Side-chain changes in a nanobody designed against SsgD

The starting design was a 113-residue nanobody directed at the Streptomyces protein SsgD, of which the sequence here may be a single domain. Every structure and binding outcome below was computed, not measured. Residues are numbered sequentially along each chain, not by an antibody numbering scheme.

Target: MLRTVEQSIPAHLVNGTPPIASMTVRLVYTADDPLAVRMTFPAAASLHGSSVTWVFARDLLDSGLRAPSGRGDVRIRPCGRTRTTVELRSPQGVALLRFATGRLRHFLLHSYTAVPADLESRALGIDAALAALLPGARDTQE

Starting binder: QVQLQESGGGLVQPGGSLRLSCAASGTTFLFFGTGWYRQAPGKERELVASINFATGPKYAESVEGRFTISRDNVKNTLYLQMNSLKPEDTAMYYCRDAVSGSWGQGTQVTVSS

Computed backbone of the complex, before any changes:
């Protein structure tokens, strides 16, 4: 079995009216898709129990903890010393999620124990690695 | 705590149109799971249309092609445009926020000749 790292992390949606909504999101990394991170929103994304998953590069998350990163559907940037903003863009609008940076860093460190950054190409072929960098399915039920 | 208020219901003839509104406060209601339900007398509430940020609109088969769900993030308002209305669309219509689980008080839609 290829190694999988999963972490449930509190997130705050910060682009609405006060009070800011709080939710738990699930981050998943698996060695069989070593360039990608999956962020899943089980409760907030569907009224029929369908989960919603955003797929983006692990390197984007890592870079985004240090400086504004990303130009596509997922953009990540620091917010002070202890928080990180993840911006999700779709035709429906823009969502701004705020996370504790330490929680995201902990997830990244665990993901690097499964597949170190310098071994990503060996764990997955180039065509599959390129596919992992594209926005993936947003609904895990098809 | 989220507060939801529906409006826009009324009496309309078959084939007519109505636009429902749901104003929300106290939440980021419009960015994640939200939708419209309806309840006819003696029946359970059924999901009519939903929208979430990632996948966009989804519709019950009975209303697909006739109803359009949309949202205005600035006004924090959810809409349901209902066209080609039929008598079986007669119901109390409710909006719901899946994150909080909150419901509005409803707005009556009556389609009769």

In the starting model, F31 of the binder's CDR1 lay against target L13 and N15, while F32 sat among target L13, M23, F41, A95 and L97. In CDR2, F53 rested on target W54, L88, S90 and G93 to A95, with A54 alongside on target V52 and W54. Binder Y37, L47, S50 and A98 gathered around the target's own L47, in a loop. Each mutant was compared with the parent, the best design at that point, and all changes were in the binder.

1. Changing I to P at position 51 and N to Q at position 52 seemed to diminish predicted affinity. Both original CDR2 residues had grazed target Q92, and N52 also brushed target A45, S46 and V52. The mutant gave no reliable pose. Proline may have distorted the backbone leading to binder F53, but the changes were not tested separately.

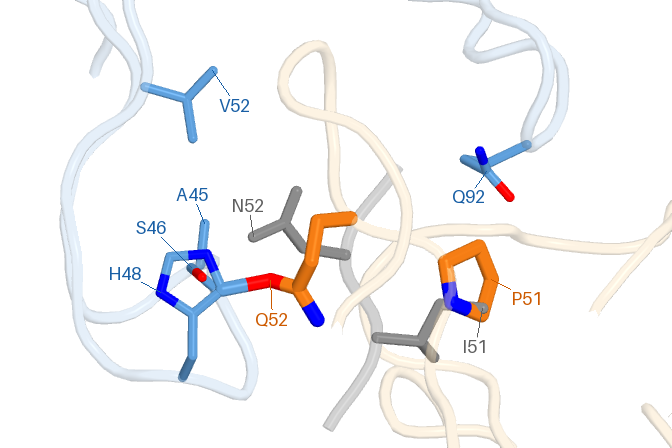
I to P at 51 and N to Q at 52, near target S46, V52 and Q92, with old side chains gray, new ones orange and target residues blue. Here and below, any dashes link polar atoms that lie close in one sampled model; the text follows the consensus of the predictions, so the two can differ.

2. With T to N at position 55 and A to V at position 98, the binder was predicted to hold the target about equally well. N55 skimmed target V52 and Q92, where threonine had made no steady contact. V98 kept alanine's contact with target L47 and added target A43. These additions apparently mattered little, and the parent was retained.

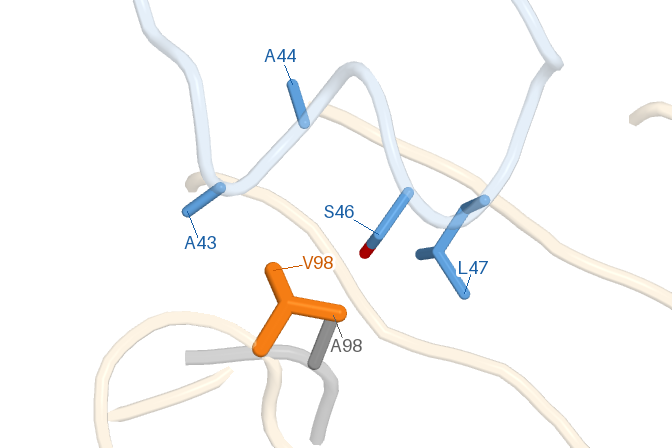
A to V at 98, with target A43 and L47.

3. When S to E at position 50 was introduced, predicted affinity rose. Serine had simply rested against target L47. Glutamate packed against target L47 and H48, and hydrogen-bonded to their backbone and to the side chains of target S46 and H48. Its longer reach and carboxylate probably suited this cluster of hydrogen-bond donors. The mutant became the parent.

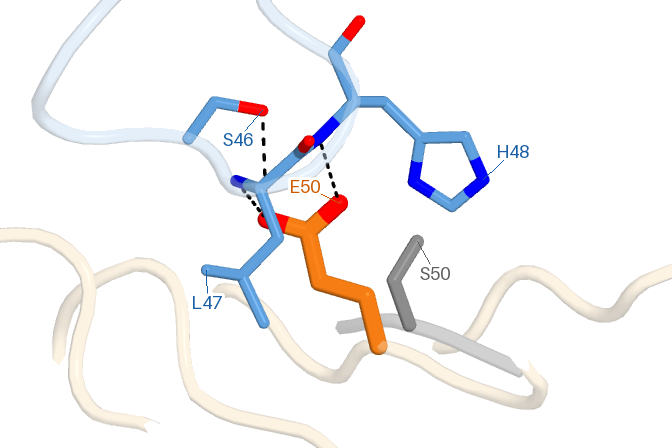
S to E at 50, with target S46, L47 and H48.

4. Changing G to A at position 33, F to L at position 53 and V to I at position 99 seemed to enhance predicted affinity. A33 lost glycine's backbone hydrogen bond to target A45. L53 kept phenylalanine's contacts, including a backbone hydrogen bond to target S90, and also lay against target G93 and V94. I99 touched target A21 and A45, where valine had touched M23 and A45. Leucine may have fitted the strand surface better, though no change could be credited alone. All three were carried forward.

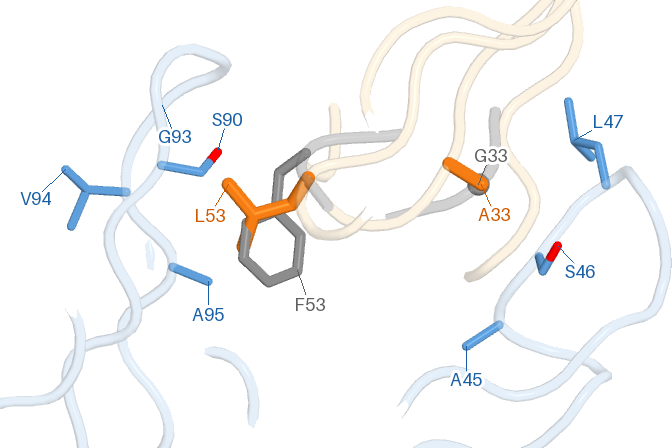
F to L at 53 and G to A at 33, with target A45, S90, G93 and V94.

5. With F to G at position 29 and L to S at position 30, the binder was predicted to grip the target better. F29 had lacked a steady contact, and glycine only brushed target N15 and V94. S30 exchanged leucine's packing on target L13 for hydrogen bonds to the backbone of target V14 and L96. Binder F31 gained a backbone hydrogen bond with target V94, suggesting that the slimmer CDR1 had settled against that strand. This mutant became the parent.

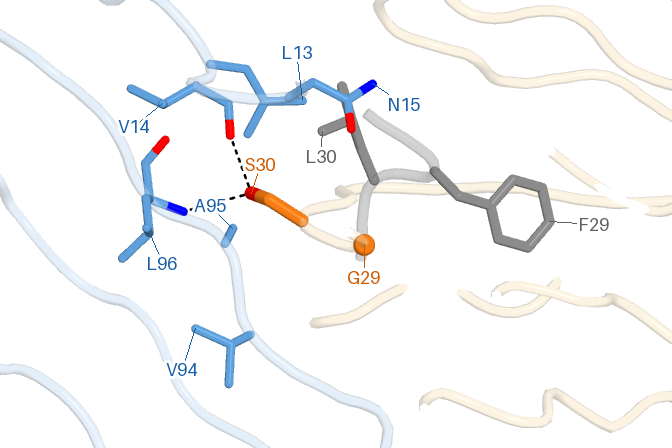
L to S at 30 and F to G at 29, with target V14, V94 and L96, the old binder laid onto the new pose.

6. When T to A at position 34 and E to S at position 50 were introduced, predicted affinity fell sharply. Position 34 only grazed target L47 either way. S50 still hydrogen-bonded to target H48 but lost glutamate's bonds to the loop backbone. The pose shifted, and CDR1 lost its bonds to target V94 and L96. Given mutant 3, losing glutamate was the likelier cause.

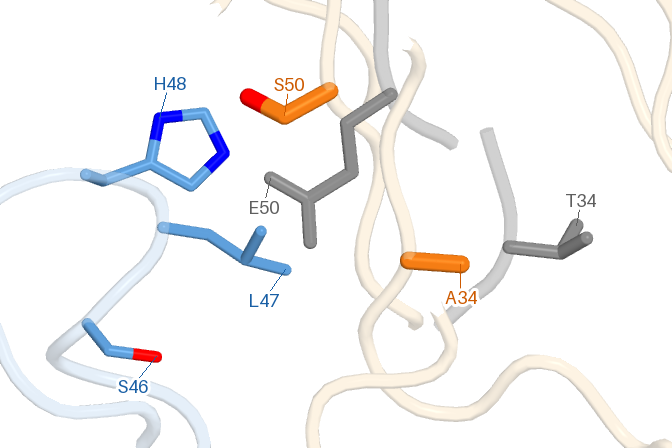
E to S at 50 and T to A at 34, with target S46, L47 and H48.

7. Changing D to Y at position 97 and I to F at position 99 seemed to enhance predicted affinity. Position 97 stayed marginal, brushing target L47 instead of N15. F99 kept isoleucine's contacts with target A21, M23 and A45, and traded target L13 for A44. A broad nonpolar ring plausibly covered this alanine-rich patch well, although its contribution was not isolated. Both changes entered the parent.

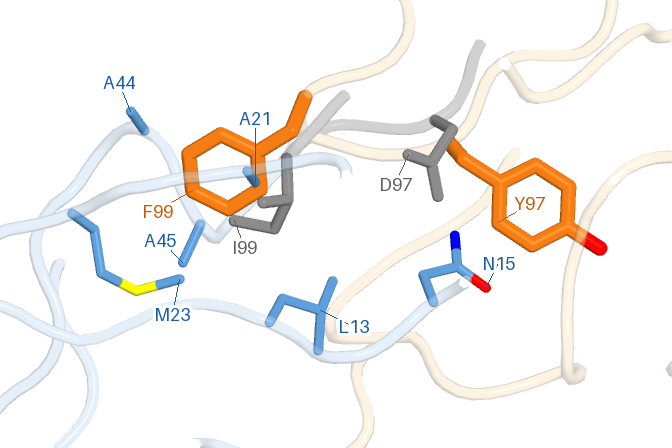
I to F at 99 and D to Y at 97, with target A21, M23, A44 and A45.

8. With S to Y at position 30 and F to L at position 31, the binder was predicted to bind far more weakly. Y30 gave up serine's bonds to target V14 and L96, bonding instead through its backbone to target N15 and lying on target Q92 and G93, where F31 had been. L31 moved to target I20, without the backbone bond to target V94. CDR1 appeared to have slipped out of register.

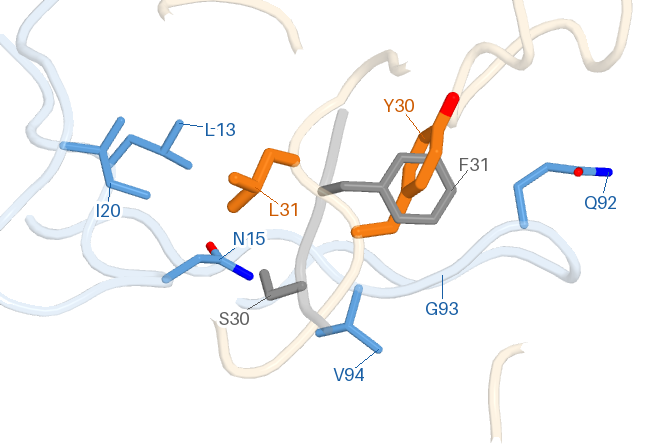
S to Y at 30 and F to L at 31, with target N15, I20, Q92 and V94, the old binder laid onto the new pose.

9. When S to L at position 30 and A to S at position 33 were introduced, predicted affinity held about steady. L30 replaced serine's hydrogen bonds with packing on target V94 and L96. S33 stayed against target S46 and added a bond to the backbone of target L47. The gains may have offset the losses, so serine at 30 was evidently not indispensable. The parent was retained.

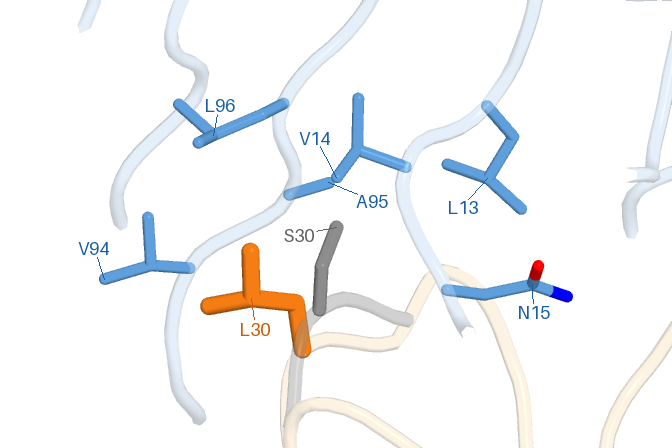
S to L at 30, with target V14, V94 and L96.

10. Changing G to H at position 35 and E to Y at position 50 seemed to diminish predicted affinity greatly. G35 had sat at the edge of target L47, and E50 had bonded to the same loop. No dependable pose emerged. Two bulky rings may have crowded the loop while also depriving it of the carboxylate.

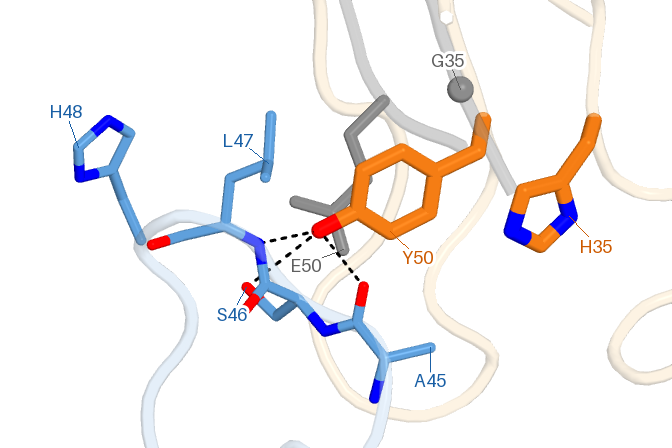
E to Y at 50 and G to H at 35, with target S46, L47 and H48.

11. With E to D at position 50, the binder was predicted to bind about as well as before. Aspartate kept the packing on target L47 and the hydrogen bond to target H48, but not the bonds to their backbone. Since serine had also bonded to H48 in mutant 6, the carboxylate itself may have mattered more than those particular bonds. Glutamate stayed in the parent.

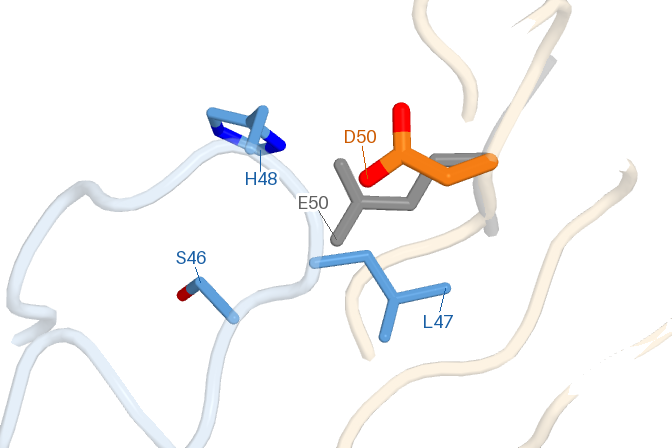
E to D at 50, with target L47 and H48.

12. When I to S at position 51 was introduced, predicted affinity was essentially unchanged. A hydrogen bond to target Q92 replaced isoleucine's packing on it, while binder N73 lost its bond to the Q92 backbone. Glutamine can accommodate either kind of partner, which may explain the even exchange. Isoleucine was retained.

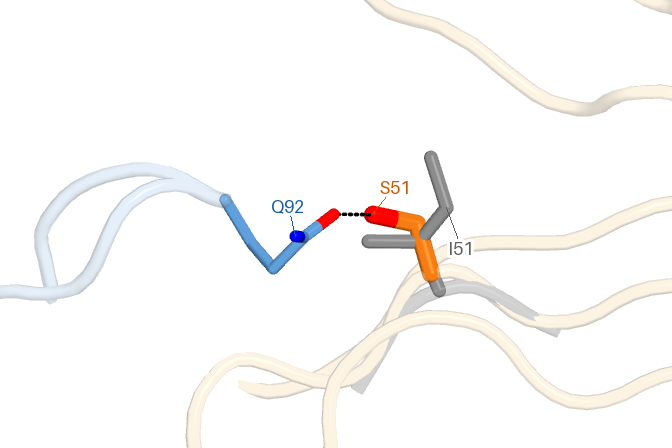
I to S at 51, with target Q92.

13. Changing T to I at position 28, A to S at position 33 and A to V at position 54 seemed to diminish predicted affinity markedly. T28 had hydrogen-bonded to the backbone of target V14 and N15, whereas I28 made no steady contact, and binder S30 lost its bonds too. S33 behaved as in mutant 9, and V54 kept alanine's contacts with target V52 and W54. Loss of the threonine hydroxyl was the most plausible cause, though unproven.

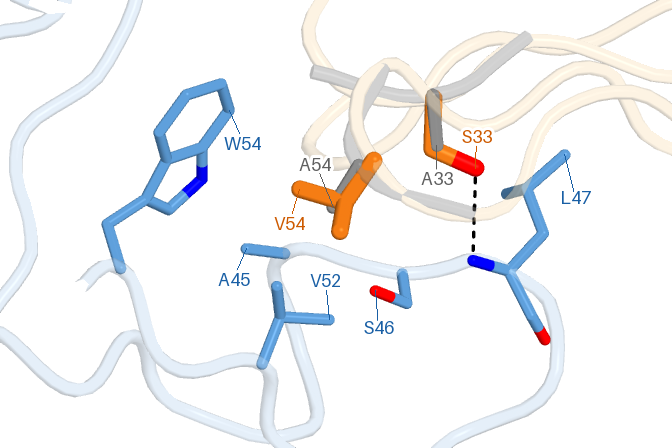
A to S at 33 and A to V at 54, with target S46, L47, V52 and W54.

14. With L to Y at position 53 and F to Y at position 99, the binder was predicted to bind much worse. Y53 gained a hydrogen bond to target W54 but lost packing on target S90 and Q92 to V94. Y99 touched the same residues as F99. Both changes brought a hydroxyl to a largely nonpolar surface, and either could have been costly.

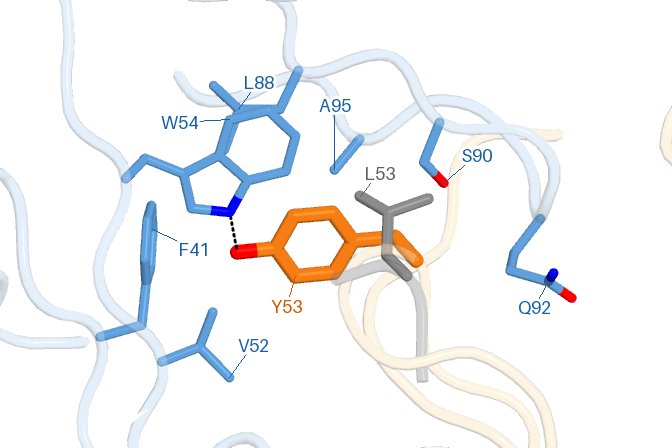
L to Y at 53, with target W54, L88, S90 and A95.

15. When G to F at position 29, E to S at position 50 and L to F at position 53 were introduced, predicted affinity fell steeply. These reversions removed the glutamate bonded to target L47 and H48, and restored bulk near target V94 and W54. No trustworthy pose was found, so their effects could not be apportioned.

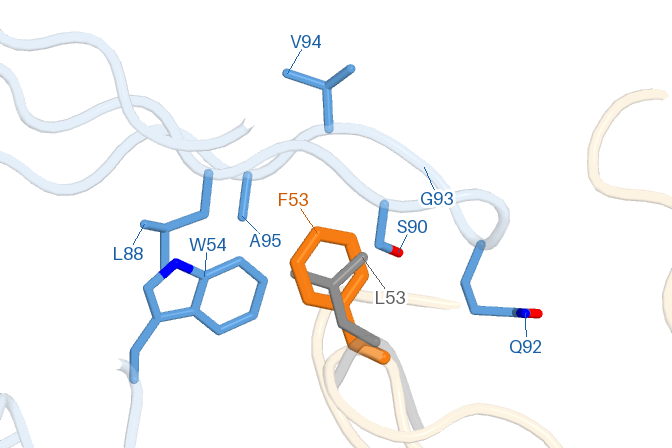
L to F at 53, with target W54, L88, S90 and V94.

16. Changing G to S at position 26 and A to G at position 33 seemed to diminish predicted affinity severely. S26 lost glycine's faint contact with target N15 and G16. G33 exchanged packing on target S46 for a backbone bond with target A45, and binder S30 lost its bonds to target V14 and L96. Moving a glycine may have altered the shape of CDR1.

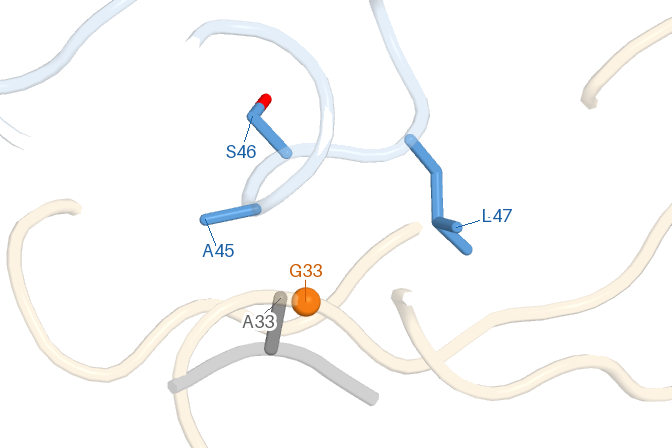
A to G at 33, with target A45, S46 and L47.

17. With K to P at position 58, the binder was predicted to bind less well. Lysine had rested on target H48, whereas proline touched target Q92. Binder F32 gained target V52 but lost target L13, A95 and L97. The rigid proline probably altered how the binder sat, drawing F32 partly off its hydrophobic site.

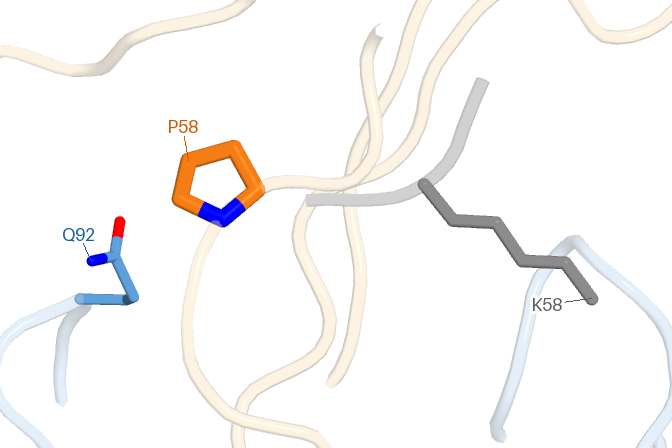
K to P at 58, with target Q92, the old binder laid onto the new pose.

18. When S to L at position 30 and T to A at position 34 were introduced, predicted affinity fell. L30 traded serine's hydrogen bonds for packing on target N15, V94 and L96, and A34, like threonine, merely grazed target L47. Binder F31, F32 and A33 lost contacts with target G93, L97 and S46, respectively. Because L30 had been tolerated in mutant 9, either T34 supported the loop or S33 had compensated there.

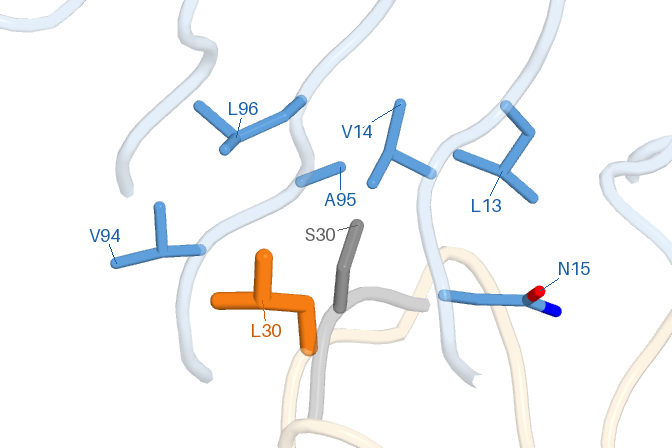
S to L at 30, with target V14, N15, V94 and L96.

The best design was mutant 7, which had a confidently modelled interface and was predicted to bind far better than the starting design. It carried G29, S30, A33, E50, L53, Y97 and F99.

Final binder: QVQLQESGGGLVQPGGSLRLSCAASGTTGSFFATGWYRQAPGKERELVAEINLATGPKYAESVEGRFTISRDNVKNTLYLQMNSLKPEDTAMYYCRYAFSGSWGQGTQVTVSS

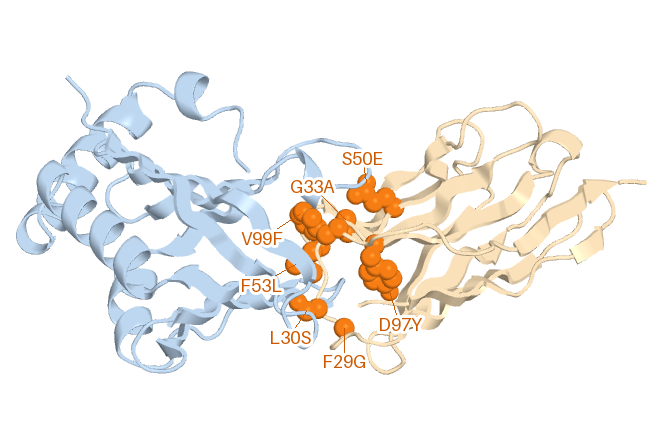
The final complex, with the target pale blue, the binder pale orange and side chains that differ from the start as orange spheres.

For this target, the predictions favored three hydrophobic anchors on the binder: F32 among target L13, M23, F41, A95 and L97; leucine at 53 against target W54, L88 and S90 to A95; and phenylalanine at 99 over target A21, M23, A44 and A45. They also favored a carboxylate at 50, glutamate or aspartate, facing target L47 and H48, the clearest gain from a single change. CDR1 fared best with T28, G29, S30 and F31 laid along the backbone of target V14, N15, V94 and L96, and with alanine at 33, although leucine at 30 with serine at 33 did about as well.

The predictions argued against proline at 58 and, from combined changes only, against proline at 51, serine or tyrosine at 50, bulky rings at 29, 30 or 35, tyrosines at 53 and 99, and replacing T28 or F31. New contacts generally brought no predicted gain when they displaced CDR1.